# Nanobody substitutions against UDP-glucose 6-dehydrogenase

The target is UDP-glucose 6-dehydrogenase from Bacteroidota.

Target sequence: MKITIIGTGYVGLVSGTCFAEVGNAVTCVDVNAEKIEKLKKGIIPIYEPGLEAIFLSNVANKNLNFTTELLESVAWR

Starting nanobody (each chain is numbered sequentially): QVQLQESGGGLVQAGGSLRLSCAASGTTGIIVEMGWYRQAPGKERELVASIYISDDTDYADSVKGRFTISRDNAKNTVYLQMNSLKPEDTAVYYCAVLIYRRNSPEPYQRYWGQGTQVTVSS

This is the structural model for those sequences.
Amino acid sequence: MKITIIGTGYVGLVSGTCFAEVGNAVTCVDVNAEKIEKLKKGIIPIYEPGLEAIFLSNVANKNLNFTTELLESVAWR
Amino acid sequence: QVQLQESGGGLVQAGGSLRLSCAASGTTGIIVEMGWYRQAPGKERELVASIYISDDTDYADSVKGRFTISRDNAKNTVYLQMNSLKPEDTAVYYCAVLIYRRNSPEPYQRYWGQGTQVTVSS
């Protein structure tokens, strides 16, 4: 299932990571471009023990994605 | 333990092309970033291109439009396609990988290859 989560605060990141881990295609959207760039680089801006490995695994598998634009995520390819 | 094997460097005339390859082995964690850096004599090492775990990429301004980074995850290998080469691109090119390991006192560690010489003659 495809899921869009608005916001990459604590709740958005934890929920997005957990939804991705159970097999959903998750895209997290945030207007903060600097935060989105860090997330794409594998840098998670919250402290949650055990989340980092799950986060990285799901980014690697393309189950967890980040964008500043709700409708456009592929312009950079 | 982590081993980075670079290949593809050499001598080429201006306007020519080269493709660099770097195979990573002995990796026991998650590769977060793979990339290429270069260092010309008397200059500081600078980023040329990186590809991240998300497949997002970064390029130095001086190489945009001419160089393309890519990777093959099955082989843990990163490539740098270098087109329209200029004498200014002459440098030693280093492969680098950033690896995350959950149970390490330093969970993010960067590893470097020994470098491959690229020489662009006019």

All structures and effects here come from a prediction model rather than from measurement, and real binding may differ.

## Candidate 1: Y108I

With the starting nanobody as the reference, how does Y108I affect binding?

Result: It impairs predicted binding and is dropped. In CDR3, Y108 only grazes the target's G42 and L56, yet with isoleucine the model cannot place the binder confidently. Such light contact does not explain the loss, though a shorter, purely hydrophobic side chain may suit this spot poorly.

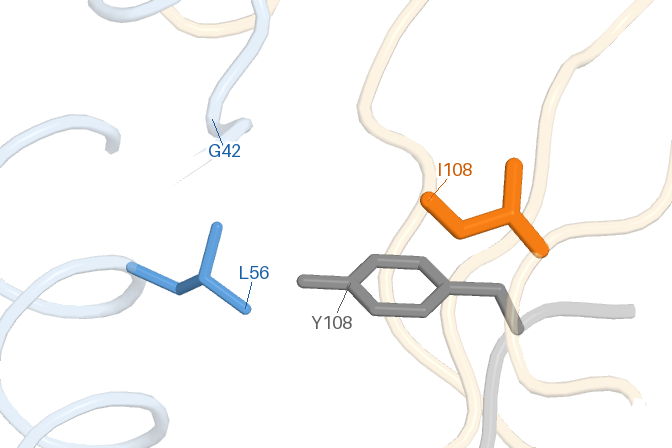
Y108I near the target's G42 and L56, with the old side chain in gray, the new one in orange and target residues in blue. Only one of the repeated predictions is pictured each time, with dashes for its possible hydrogen bonds; the text follows the consensus of the predictions, so the two can differ.

## Candidate 2: I53L

What does I53L do to affinity for the target?

Result: It reduces predicted affinity, so the reference stands. I53, in CDR2, rests against a hydrophobic patch formed by the target's L56, V59 and A60. Leucine leaves the binding pose uncertain. It is the same size as isoleucine but branches farther from the backbone, which suggests that shape matters here.

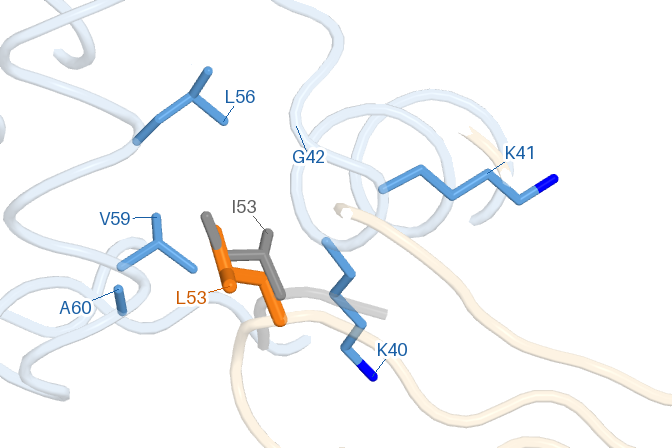
I53L beside the target's L56, V59 and A60.

## Candidate 3: Y100T

Does Y100T make the nanobody bind better?

Result: No, it is predicted to bind worse and is set aside. The ring of Y100, in CDR3, lies across the target's helical residues E52, A53 and L56. Threonine gives no reliable pose, probably because it is too small to cover that surface.

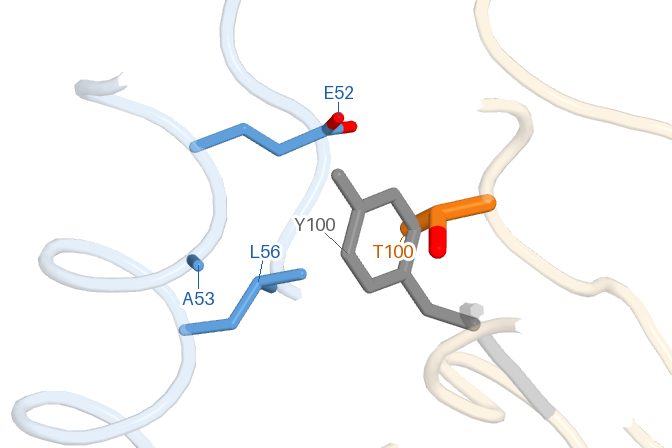
Y100T with the target's E52, A53 and L56.

## Candidate 4: I53V

Claim: the I53V variant is a better binder than the reference. Agree or disagree?

Result: Agree, it is predicted to bind better and becomes the reference. Valine keeps contact with the target's V59 and A60 but gives up L56, while the binder's I30, in CDR1, gains contact with the target's S57. Unlike leucine, valine shares isoleucine's branching at the beta carbon. It may preserve the fit while letting this version of the binder settle a little differently.

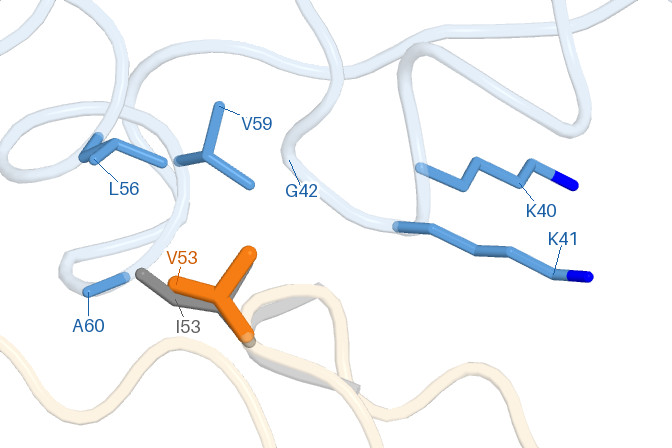
I53V beside the target's L56, V59 and A60.

## Candidate 5: S54R

Is the S54R variant worse at binding than the reference?

Result: Yes, it is predicted to be far worse and is dropped. S54, in CDR2, sits against the target's K40 and hydrogen-bonds to its backbone, while the serine's own backbone bonds to the target's K62. With arginine, no dependable complex emerges. A long side chain probably cannot fit where the small hydroxyl approaches the target backbone so closely.

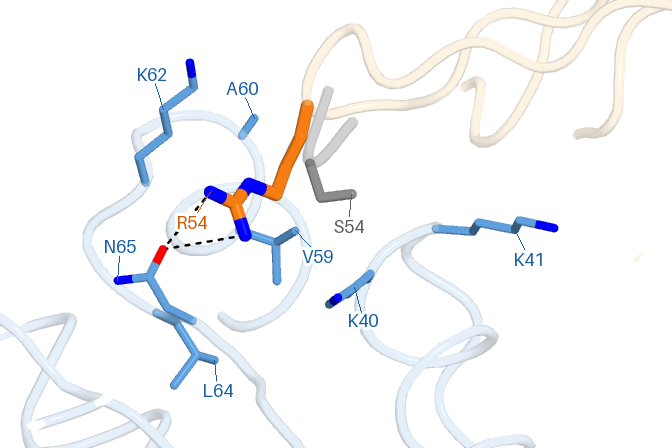
S54R among target residues including K40, K41 and K62.

## Candidate 6: S54I

Briefly, what is the effect of S54I on binding?

Result: It severely impairs predicted binding, and serine stays. Isoleucine cannot make the side-chain hydrogen bond to the backbone of the target's K40, and the pose again becomes uncertain. Since isoleucine is neutral, charge cannot be the whole problem at this position. Added bulk and the missing hydroxyl are likelier causes.

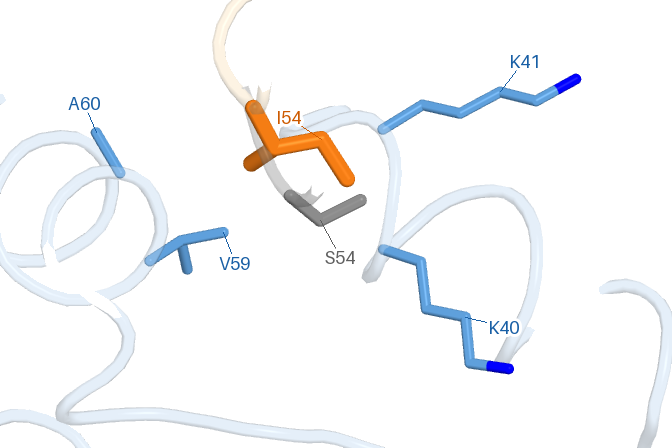
S54I with the target's K40, K41, V59 and A60.

## Candidate 7: D58W

What happens to affinity with D58W?

Result: Predicted affinity rises, and the reference now carries I53V/D58W. In CDR2, D58 forms a salt bridge with the target's K41, whereas tryptophan makes no lasting contact with the target. The contacts do not explain the gain, but the salt bridge appears dispensable. Exposed charge pairs often contribute little because water competes for both partners.

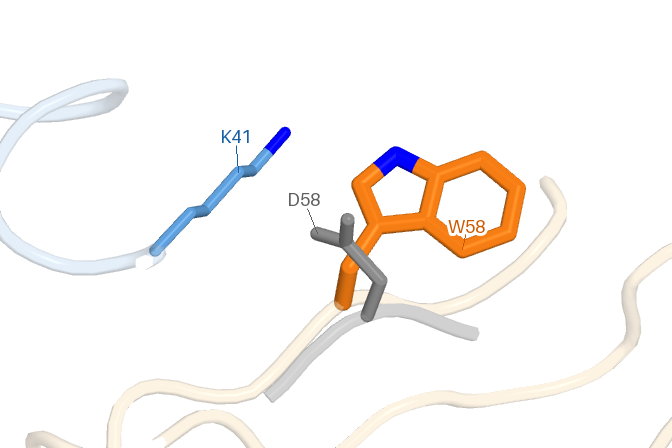
D58W near the target's K41.

## Candidate 8: N103H

Does N103H help the nanobody bind?

Result: No, predicted binding stays about the same, and the substitution is not kept. Neither asparagine nor histidine at this CDR3 position touches the target consistently. Exchanging polar side chains away from the interface would be expected to matter little.

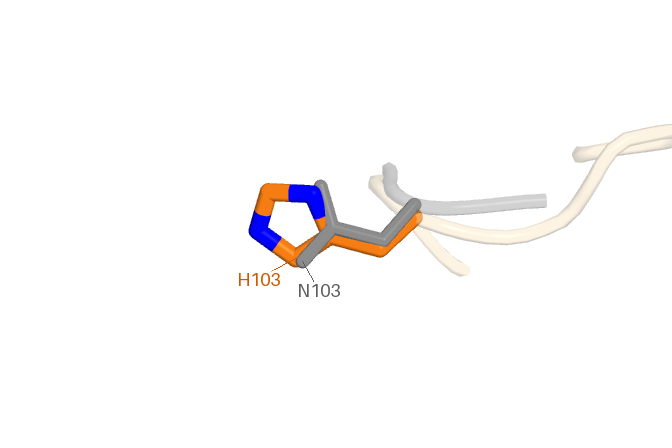
N103H, with no target residue close enough to be drawn.

## Candidate 9: D56S

Claim: the D56S variant binds better than the reference. Agree or disagree?

Result: Disagree; it is predicted to bind far worse and is discarded. The binder's D56, in CDR2, leans on the target's K40 without forming a salt bridge. With serine, the model has no clear placement for the binder. The shorter side chain may offer the lysine too little surface.

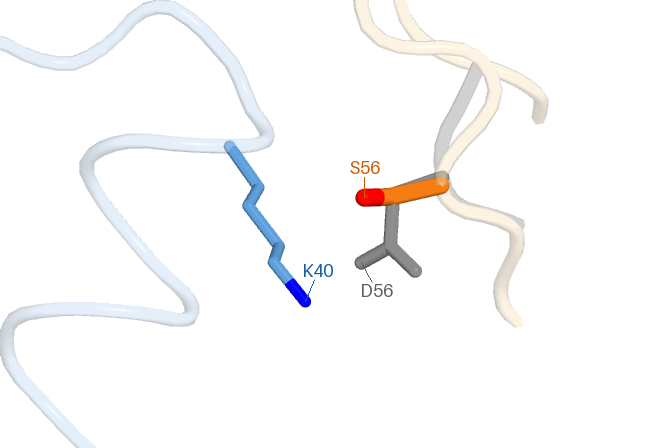
D56S near the target's K40, with the variant laid onto the earlier design's pose.

## Candidate 10: V32L

Is the V32L variant a weaker binder than the reference?

Result: Yes, it is predicted to be weaker, so valine stays. Both side chains at this CDR1 position touch the target's L56. With leucine, however, the binder's Y108 loses the contact it makes with the target's E52 in the current reference. The larger residue may crowd the interface and displace CDR3.

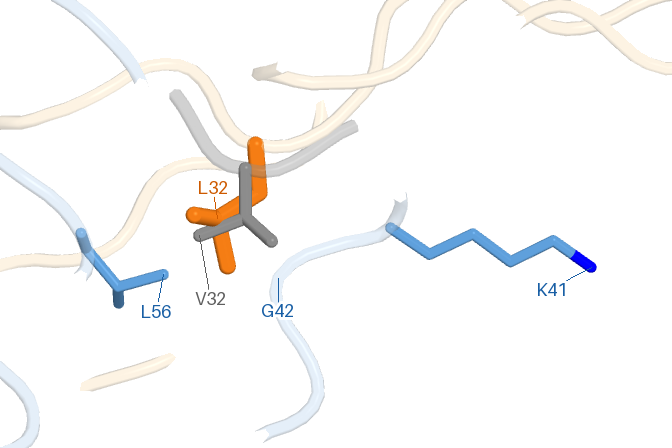
V32L with the target's K41, G42 and L56.

## Candidate 11: Y108R

How does Y108R affect binding?

Result: It greatly improves predicted binding, and the reference becomes I53V/D58W/Y108R. Before this substitution, Y108 lies against the target's E52 and hydrogen-bonds to it. Arginine forms a salt bridge with E52 and also hydrogen-bonds to the backbone of the target's G42, in a loop.

The site seems to reward a long side chain that donates hydrogen bonds. That would fit all the residues tried: isoleucine offers neither reach nor a donor, tyrosine offers both, and arginine adds a charge complementary to the glutamate.

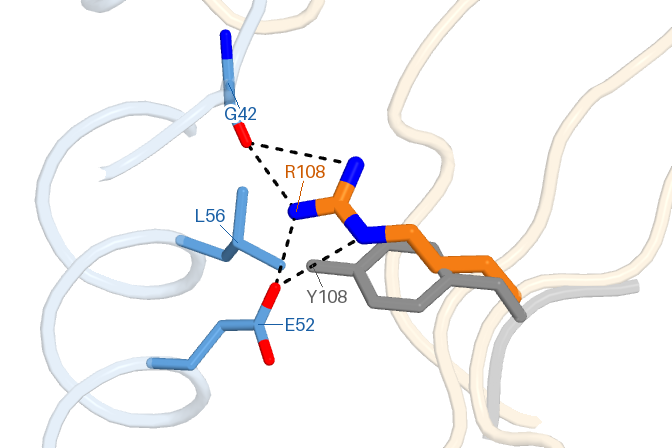
Y108R with the target's G42, E52 and L56.

## Candidate 12: V53I

What does V53I do to affinity?

Result: It leaves predicted affinity about where it is, and valine is retained. Restoring isoleucine brings back contact with the target's L56, alongside V59 and A60, without a clear benefit. Valine's earlier advantage thus seems to depend on the rest of the binder. With W58 and R108 present, either beta-branched residue serves.

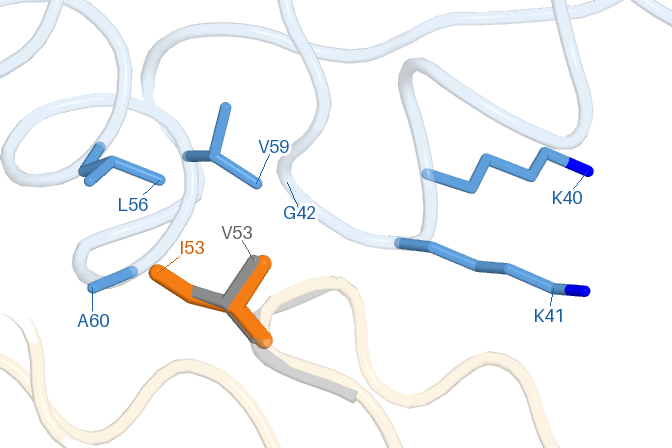
V53I beside the target's L56, V59 and A60.

## Candidate 13: R102G

Does R102G make the nanobody bind better?

Result: No, predicted binding is largely unchanged, and the reference stands. R102, in CDR3, touches the target's A53, and glycine has no stable contact with the target. Removing the entire side chain costs little, so this contact is probably peripheral.

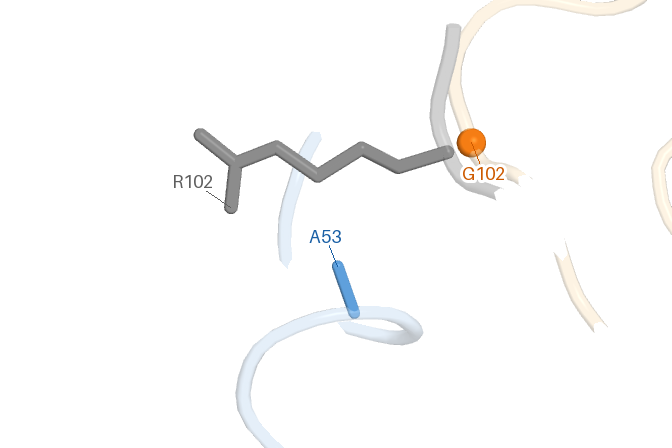
R102G near the target's A53.

## Candidate 14: D56W

Claim: the D56W variant outperforms the reference as a binder. Agree or disagree?

Result: Disagree; predicted binding is about equal, and aspartate stays. Tryptophan keeps the contact with the target's K40 and spreads onto E37 and K41. Since a neutral ring can stand in for aspartate while serine cannot, enough bulk against K40 appears to matter more than negative charge. Covering additional surface brings no evident reward.

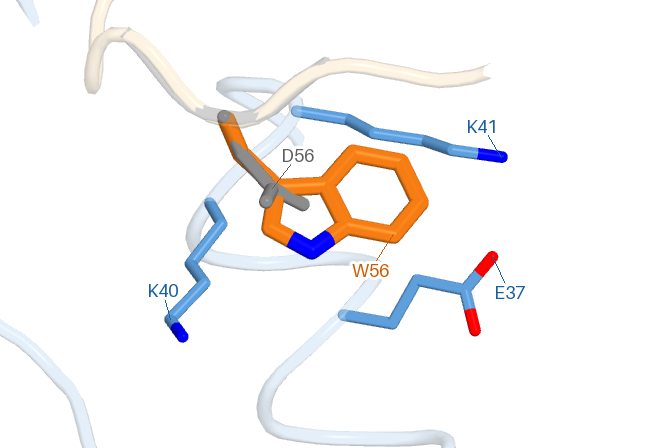
D56W with the target's E37, K40 and K41.

## Candidate 15: S54I

Is S54I worse at binding than the reference, now that W58 and R108 are present?

Result: Yes, it is predicted to be much worse and is dropped again. Serine still nestles against the target's K40 and bonds to its backbone, and isoleucine still leaves the pose unresolved. The gains made elsewhere apparently cannot compensate for disturbing this site.

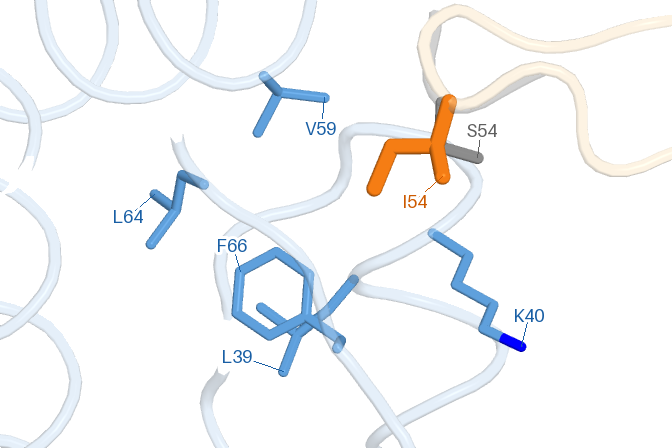
S54I among target residues including L39, K40 and V59.

## Candidate 16: R102P

Briefly, how does binding respond to R102P?

Result: There is little predicted effect, and the substitution is not carried forward. Proline touches the target's A53, as arginine does. Flexible glycine and rigid proline are both tolerated, which suggests that the interface depends little on this residue's charge or stiffness.

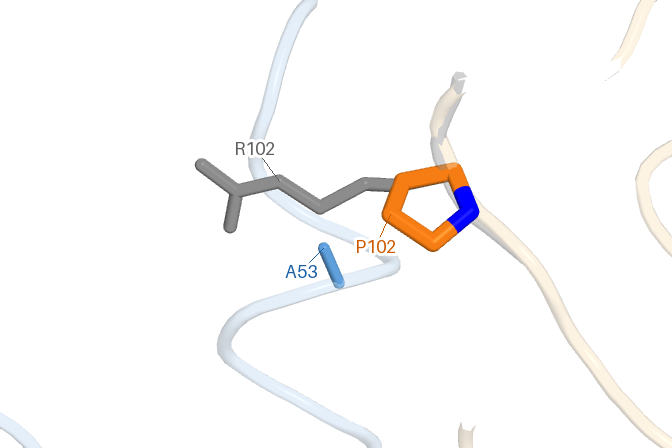
R102P near the target's A53.

## Candidate 17: S54W

What does S54W do to affinity for the target?

Result: It sharply reduces predicted affinity, and serine is kept. Tryptophan replaces the hydroxyl that bonds to the backbone of the target's K40, and no trustworthy pose remains. Charged, aliphatic and aromatic replacements all fare badly here. Each is both larger than serine and lacks its hydroxyl, so these candidates cannot separate crowding from loss of the hydrogen bond.

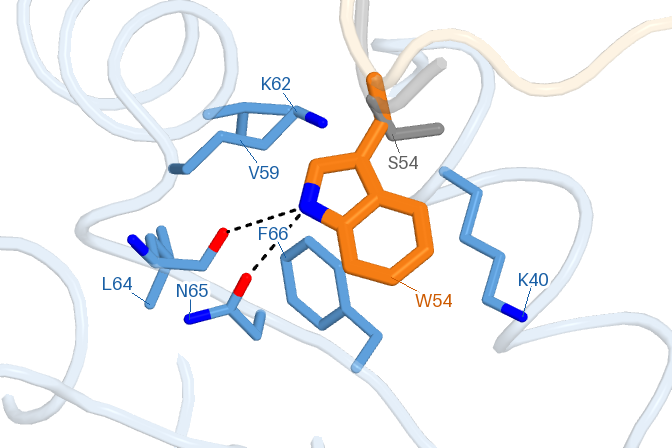
S54W among target residues including K40, V59 and K62.

## The resulting design: I53V/D58W/Y108R

The best design overall carries I53V/D58W/Y108R. It is predicted to bind far better than the starting nanobody, and its interface is modelled with confidence.

Final sequence: QVQLQESGGGLVQAGGSLRLSCAASGTTGIIVEMGWYRQAPGKERELVASIYVSDDTWYADSVKGRFTISRDNAKNTVYLQMNSLKPEDTAVYYCAVLIYRRNSPEPRQRYWGQGTQVTVSS

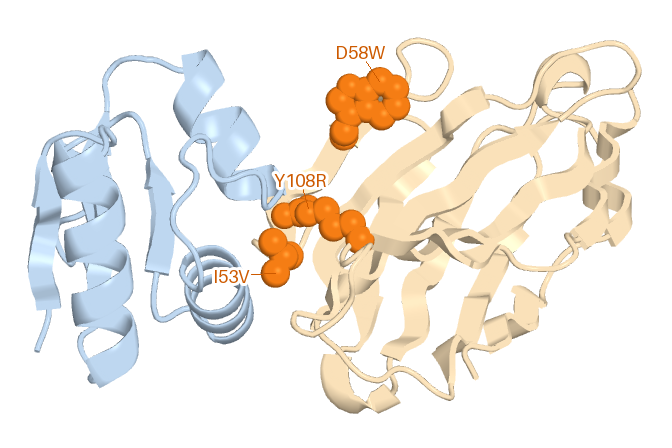
The whole final complex, with the target in pale blue, the binder in pale orange and the side chains of I53V/D58W/Y108R as orange spheres.

## What this target wants from a binder

The predictions favor nonpolar cover over the target's helical surface from E52 to A60. The binder's I30, V32 and Y100 gather around the target's L56, while binder position 53 meets V59 and A60. The preferred side chains are a broad ring at 100, compact valine at 32, and valine or isoleucine at 53.

They also favor well-placed polar groups beside that patch. Arginine at 108, reaching the target's E52 and the G42 backbone, gives the largest predicted gain. Serine at 54 bonds to the backbone of the target's K40, and binder position 56 seems to need enough side chain to lean on that lysine, whether aspartate or tryptophan. The binder's Y52 against the target's K41 and its D55 salt bridge to the target's K62 persist, although neither is tested by substitution.

Tryptophan is favored over aspartate at 58 for reasons the contacts do not reveal, and positions 102 and 103 tolerate the changes tried. The predictions argue most strongly against bulky residues at binder position 54 and serine at 56, and also against leucine at 32 or 53, threonine at 100 and isoleucine at 108.